The target is limonene-1,2-epoxide hydrolase from Pseudomonadota, with this sequence: MTAPDDITALARRFFDAIEQGDIATVRAIYAPDAVIWHNTDELDSTPAENAEVLQGFIDRIRERRYENRRVDVFPGGFVQQHLLTGLHRNGQRLRLVACIVCRVSNGRITRLDEYFDSAAVAPWRA

The starting binder is a 126-residue nanobody: EVQLVESGGGVVQPGGSLRLSCAASGFRIRRLAMYWYRQAAGIERELIASIDRFGVTYYVDSVKGRFTISRDNSENTMYLQMNSLRAEDTGLYYCARPSRGSGPFDPEDDDGFQYWGQGTLVTVSS

Here is the predicted structure of the unmutated complex.
Amino acid sequence: MTAPDDITALARRFFDAIEQGDIATVRAIYAPDAVIWHNTDELDSTPAENAEVLQGFIDRIRERRYENRRVDVFPGGFVQQHLLTGLHRNGQRLRLVACIVCRVSNGRITRLDEYFDSAAVAPWRA
Amino acid sequence: EVQLVESGGGVVQPGGSLRLSCAASGFRIRRLAMYWYRQAAGIERELIASIDRFGVTYYVDSVKGRFTISRDNSENTMYLQMNSLRAEDTGLYYCARPSRGSGPFDPEDDDGFQYWGQGTLVTVSS
């Protein structure tokens, strides 16, 4: 359905949008019934719920960068491993190593599973 | 539309028990920290208990060991079991949620509470 090069381009566009604070693009990339999930709470979120969370994240964390992106495409999706960095509004520079698995259909993300060490997030929550 | 509806208040003798309920609609209580406050006549609302989205609980010293906060995510309802009630527990009890949903990077507190219920009256008559 979605060609591997198109999946790679989608991954780049998605994470670039978050770096830029472009929630409209993030929402456009989610399928209407997409599920967003994190290992830290194991909760399924809708695109609307996730967009609200991303807005809060963008408001608190500036200079967001997805560094060292490693994208591996598989039939129907991709895995991206990266170092997320940012500048907290309190002046602290932050880092988080993460792995994201996405399912893709018809050029849209239908499921996003994000994994990271829950012990590493405390400074981000300040 | 976000709504919180408290119930279960009433008149009880010292040493008695009551169970308060907070029925939520328009959002999923599993996704947020939830709070119980109380307000005695002529006094500001005071936080008495909270439960975060991971199930970690907090109680002020005056209710520790007597009150238990819990929630039922499938019924979208939070509870406050109040045992060994005292005259100073008399007041209007409110449940509350934060103004924004919490994501993995969000602080537990936010800019203040924007959603409150109507309150349920607890009277401990001596």

All the structures and binding outcomes here come from computation, and none has been measured. Residues are numbered sequentially along each chain, without an antibody numbering scheme.

The nanobody sits on the target with all three binding loops. In CDR1, R28 and R31 form salt bridges with target E49, and R30 rests against target L43. In CDR2, R53 and F54 meet target D41. In CDR3, P104 lies against target H38 and F116, F105 nestles among target F57, L96, F116, V121 and W124, and D106 pairs with target R60. Each mutant is made from, and compared with, the best design so far, called the parent.

Is V56→I tolerated without loss of affinity?

Result: Yes, predicted affinity is about unchanged. Neither valine nor the slightly larger isoleucine makes a lasting target contact from this CDR2 position, which probably explains the indifference. The parent keeps V56.

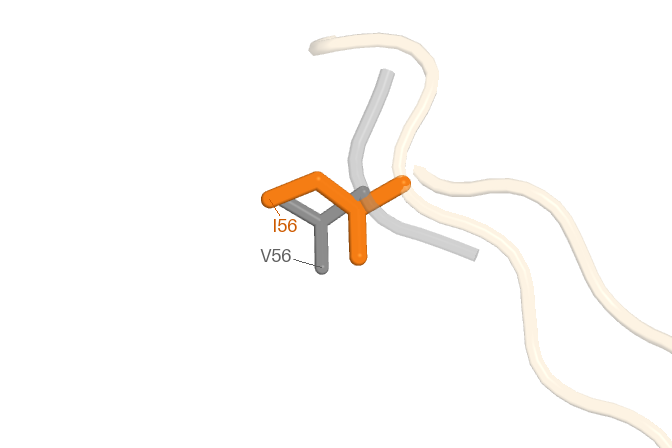
V56→I has no target residue near enough to draw; close-ups show the old side chain in gray, the new in orange and any target residues in blue. Each close-up shows one of several predicted models, with close polar atoms joined by dashes; some don't hold up in repeat predictions, and the text doesn't count them.

True or false: R31→F together with P104→I makes the nanobody a weaker binder.

Result: True, it is predicted to become far weaker. In the parent, R31 hydrogen-bonds to target S45 and pairs with target E49, while P104 fits against target H38 and F116. The mutant cannot be placed reliably on the target, and this pair alone cannot show which edit is responsible. The parent stays.

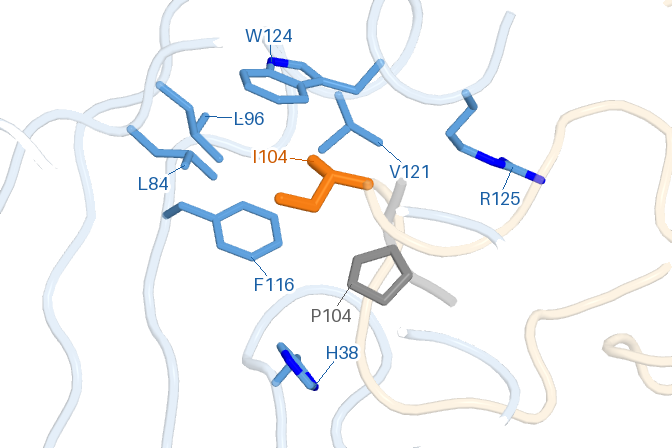
P104→I is shown with target residues including H38, F116, V121 and R125.

Can you tell whether R31→F alone damages the interface?

Result: It does not; predicted binding improves. Binder F31 gives up the arginine's hydrogen bond and salt bridge and lies against target L43, S45 and E49, suggesting that a broad ring suits this patch better than a charge. Elsewhere, binder R100 gains a salt bridge with target D59. This mutant becomes the parent, and it points to P104→I as the harmful half of the previous pair.

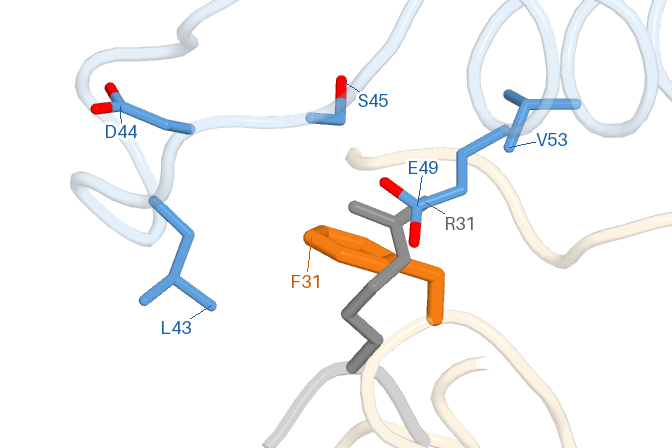
R31→F is shown with target L43, D44, S45, E49 and V53.

Does F54→Y with D111→N strengthen the binder's hold on the target?

Result: No, modelled binding gets much weaker. The parent's F54 leans on target R125, and its D111 forms a salt bridge with target R89 while lying near the like-charged target D59. One edit adds a hydroxyl and the other removes a charge, but their effects cannot be separated, and no dependable bound structure emerges. Both are dropped.

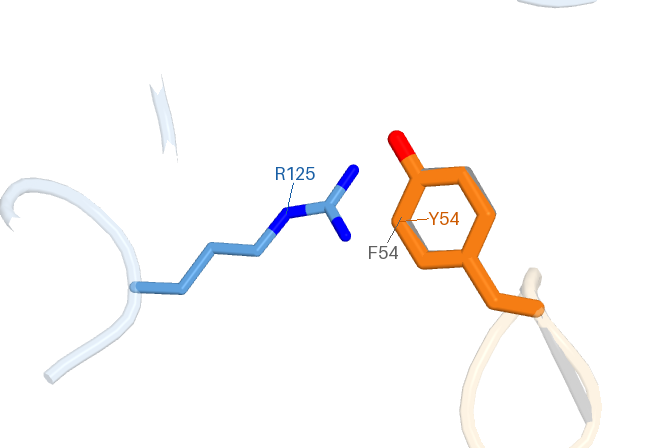
F54→Y is shown beside target R125, with the mutant laid onto the parent's pose.

Can the binder take R28→H without losing affinity?

Result: No, predicted affinity falls sharply. Binder R28 hydrogen-bonds to the backbone of target D44 and pairs with target E49. Histidine is shorter and mostly neutral, so it plausibly cannot do both jobs, though the mutant's placement is too uncertain to confirm this. R28 stays.

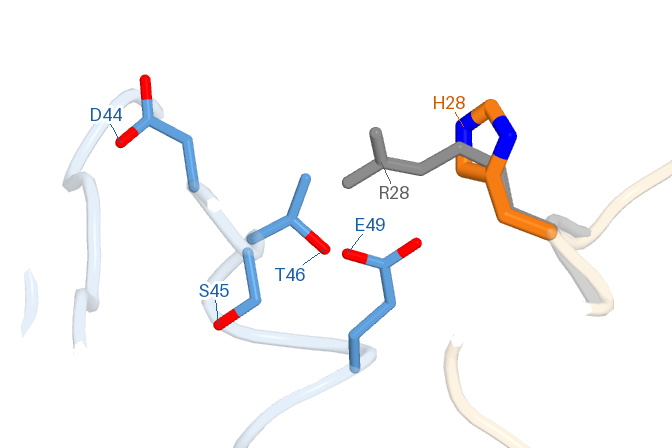
R28→H, overlaid on the parent's pose, is shown with target D44, S45, T46 and E49.

True or false: G103→A weakens binding.

Result: True, and the predicted loss is large. Binder G103 only grazes target V53, and the mutant finds no convincing position, so contacts explain little. The loop may need a backbone shape that favors glycine, or may lack room for a methyl group. G103 is kept.

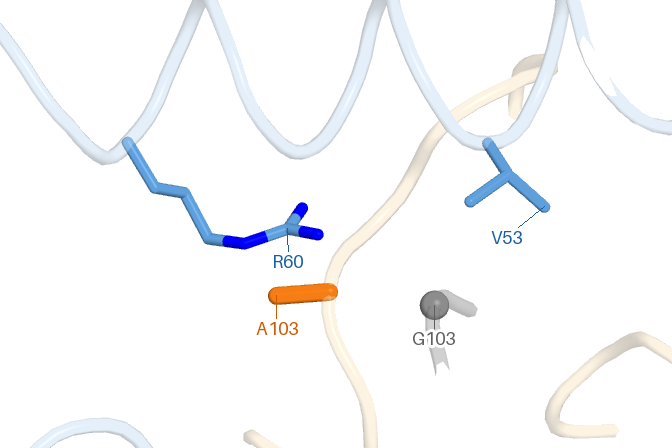
G103→A, overlaid on the parent's pose, is shown with target V53 and R60.

Would you say that D111→S damages the interface?

Result: Yes, binding is predicted to suffer. Serine removes any repulsion from target D59 but cannot form the salt bridge with target R89, and how the mutant sits is unclear. Both mutants that neutralize binder position 111 fare worse, which suggests that its charge is useful on balance. The parent retains D111.

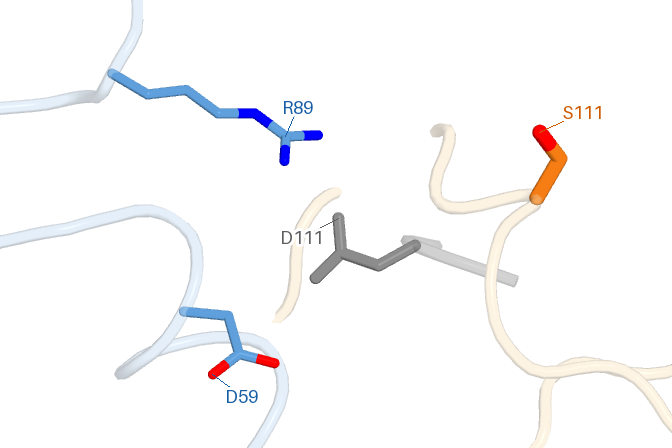
D111→S, overlaid on the parent's pose, is shown with target D59 and R89.

Does F31→P tighten the binder's grip?

Result: No, computed binding gets weaker. Where binder F31 covers target L43, S45 and E49, proline reaches only E49. Binder R53 picks up a contact with target L43, but this apparently does not make up for the smaller ring. F31 remains.

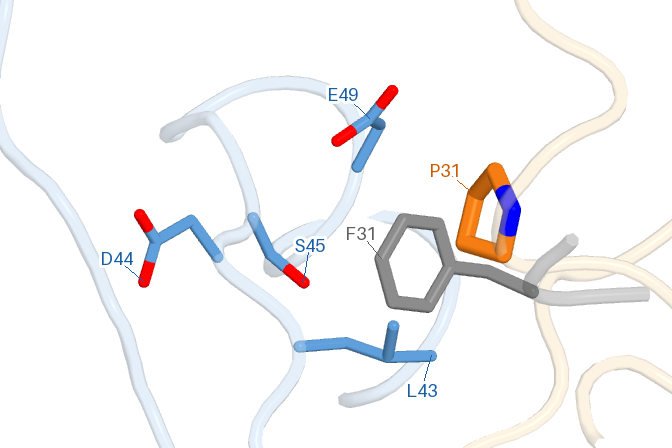
F31→P is shown with target L43, D44, S45 and E49.

Are R30→V and R100→Y tolerated together without loss of affinity?

Result: Yes, predicted affinity is about the same, although the binder sits differently. Its V30 touches target L43 as the arginine did. Its Y100 lies against target A48 and E52, whereas R100 lay along target Q55 and G56 and paired with target D59. The new contacts may roughly offset the old, and the parent is unchanged.

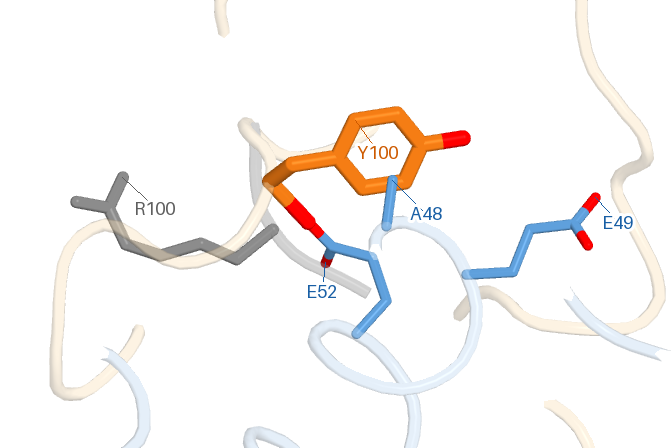
R100→Y is shown with target A48, E49 and E52, with the parent laid onto the new pose.

True or false: L32→Y makes a weaker binder.

Result: False, it is predicted to make a stronger one. Binder L32 has no lasting target contact, and Y32 only brushes target E52, so the benefit may come from adjusting the loops. Binder F31 now reaches target V53, binder D106 meets target F57, and the backbone of binder P107 hydrogen-bonds to target R60. Binder R97 loses its salt bridge with target E52. This mutant is the new parent.

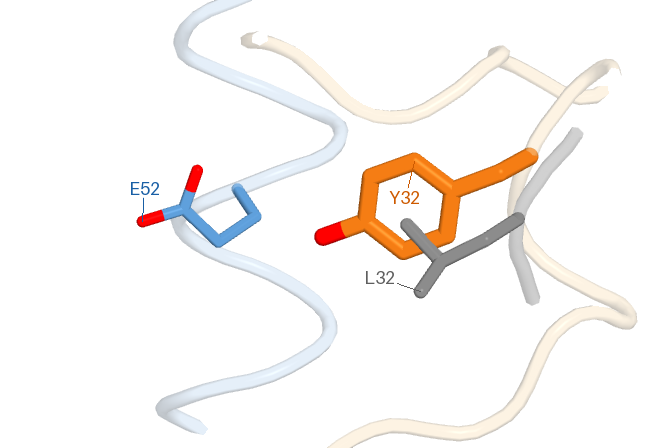
L32→Y is shown beside target E52.

Can you tell whether A33→I harms the interface?

Result: It does; modelled binding suffers badly. Neither residue holds a contact with the target, yet CDR3 loses the hydrogen bonds from G101 to target E52 and from P107 to target H88. The bulkier, branched side chain may crowd the nanobody's own loops. A33 stays.

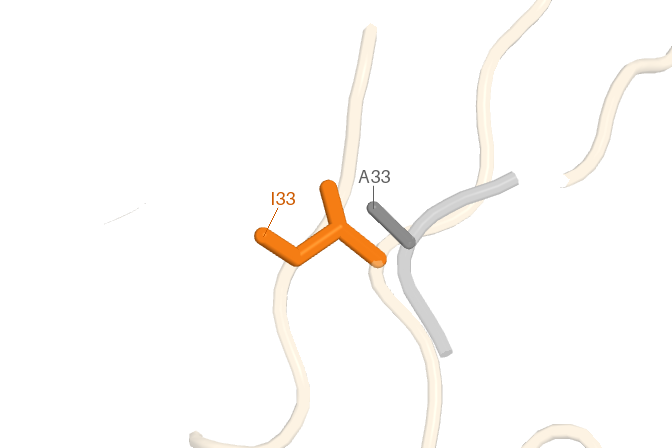
A33→I is shown with no target residue close enough to draw.

Do R30→V and R100→Y strengthen binding when made in the parent that carries Y32?

Result: Yes, predicted binding strengthens, and both edits are carried forward. Binder V30 keeps the contact with target L43. Binder Y100 stays on target Q55 and G56, giving up the arginine's salt bridges with target E52 and D59, while binder R97 regains its bridge to E52. Neither edit can be credited alone. The same pair was neutral with L32, so its value appears to depend on the surrounding sequence.

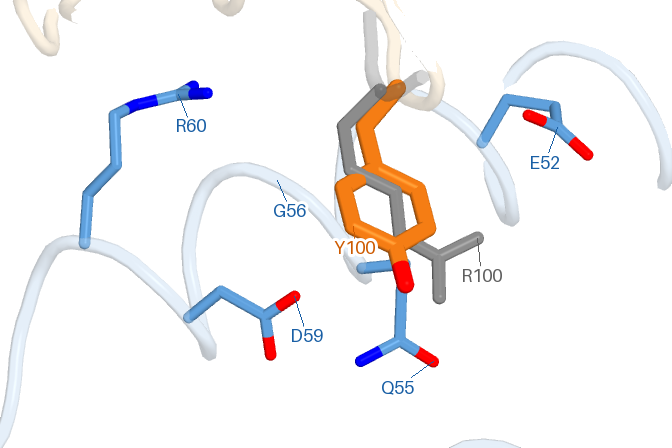
R100→Y is shown with target E52, Q55, G56, D59 and R60.

Is G101→K with F105→L tolerated without loss of affinity?

Result: No, much of the predicted affinity is lost. Binder K101 makes new contacts along target E49, E52 and V53 but lacks the glycine's backbone-to-backbone hydrogen bond with E52. Binder L105 still touches target F57, L96, F116 and V121, but misses L84 and L94. A disturbed backbone, a less well filled hydrophobic pocket or both could be responsible. Neither edit is kept.

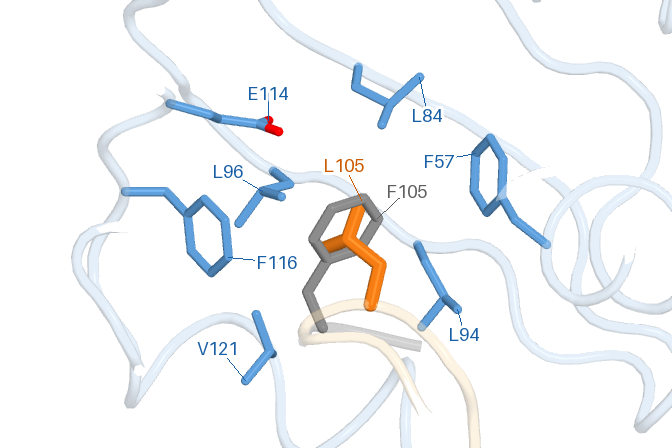
F105→L is shown with target residues including F57, L84, L94, L96, F116 and V121.

True or false: combining F54→Y with P104→I weakens binding.

Result: True, computed binding is far weaker. Binder Y54 rests on target R125, which F54 only skims in this parent. Binder I104 keeps target F116 but trades target H38 for V121, and the neighboring binder F105 loses target F116 and V121. Proline's rigidity may help to seat F105, which fits the earlier evidence against P104→I, though F54→Y may contribute too. The parent stands.

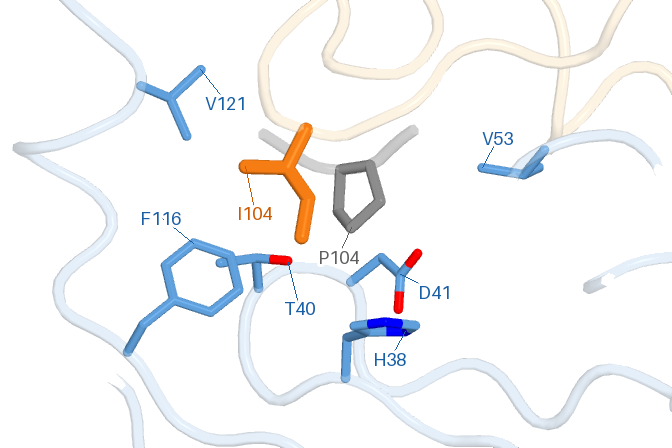
P104→I is shown with target residues including H38, F116 and V121.

Would you expect V56→I to damage the interface of the current parent?

Result: No, binding is predicted to hold. Binder position 56 still makes no sustained target contact with either side chain, and valine is retained.

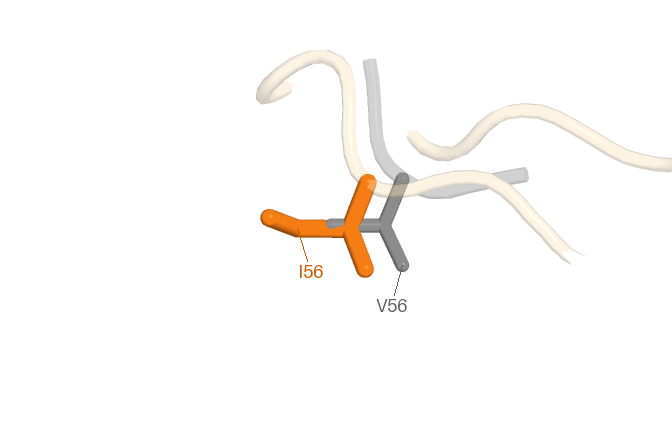
V56→I is shown with no target residue close enough to draw.

Does D110→P strengthen the binder's hold?

Result: No, predicted binding gets much weaker. The backbone of binder D110 hydrogen-bonds to target R89, whereas P110 keeps no stable contact. Binder D106 also loses target I61, and binder P107 loses its hydrogen bond to target H88. Proline restricts the backbone and may bend this stretch of CDR3 out of position. The edit is dropped.

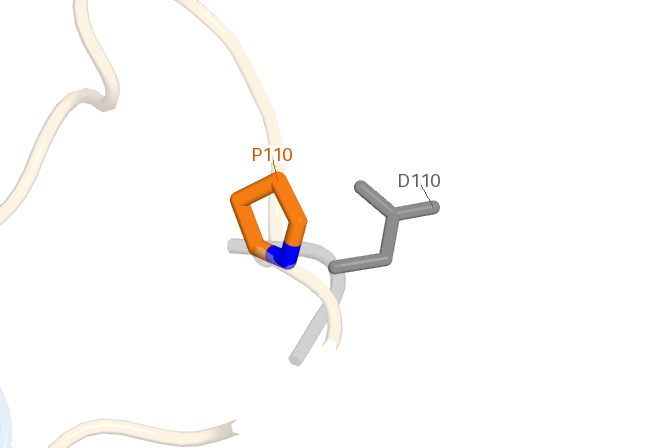
D110→P is shown with the parent laid onto the new pose and no target residue near enough to draw.

The best design overall carries R30→V, R31→F, L32→Y and R100→Y. It is predicted to bind far better than the start, with moderate confidence in the modelled interface.

Its sequence is: EVQLVESGGGVVQPGGSLRLSCAASGFRIVFYAMYWYRQAAGIERELIASIDRFGVTYYVDSVKGRFTISRDNSENTMYLQMNSLRAEDTGLYYCARPSYGSGPFDPEDDDGFQYWGQGTLVTVSS

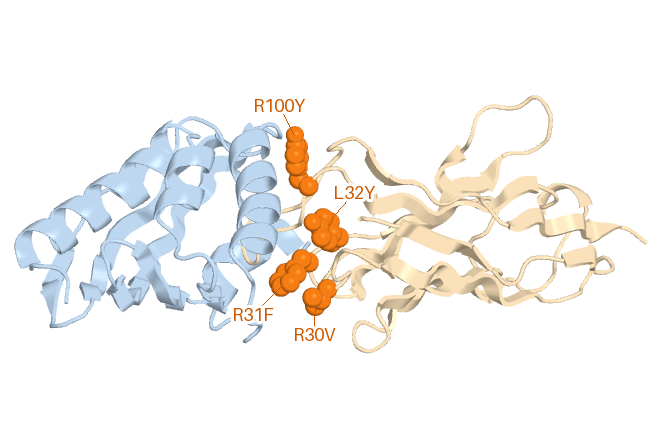
The whole final complex shows the target in pale blue and the binder in pale orange, with side chains that differ from the start as orange spheres.

For this target, the predictions favor a CDR3 that sets P104 against target H38 and F116 and places the aromatic F105 among target F57, L84, L94, L96, F116 and V121. The acidic binder residues D106, D109 and D111 complement target R60 and R89, though only D111 among them is probed by an edit. In CDR1, the predictions favor a long, positive R28 for target D44 and E49, and a phenyl ring at position 31 over target L43, S45 and E49. Tyrosine at binder position 32 seems to help indirectly. With it in place, the pair of V30 on target L43 and Y100 on target Q55 and G56 is favored as well.

Binder position 56 accepts valine or isoleucine with little predicted effect. The predictions argue against adding bulk at binder A33 or G103, replacing R28 with histidine, neutralizing D111, or putting proline at 31 or 110. They also favor leaving binder F54, G101, P104 and F105 alone, although that evidence comes from paired edits and is clearest for P104.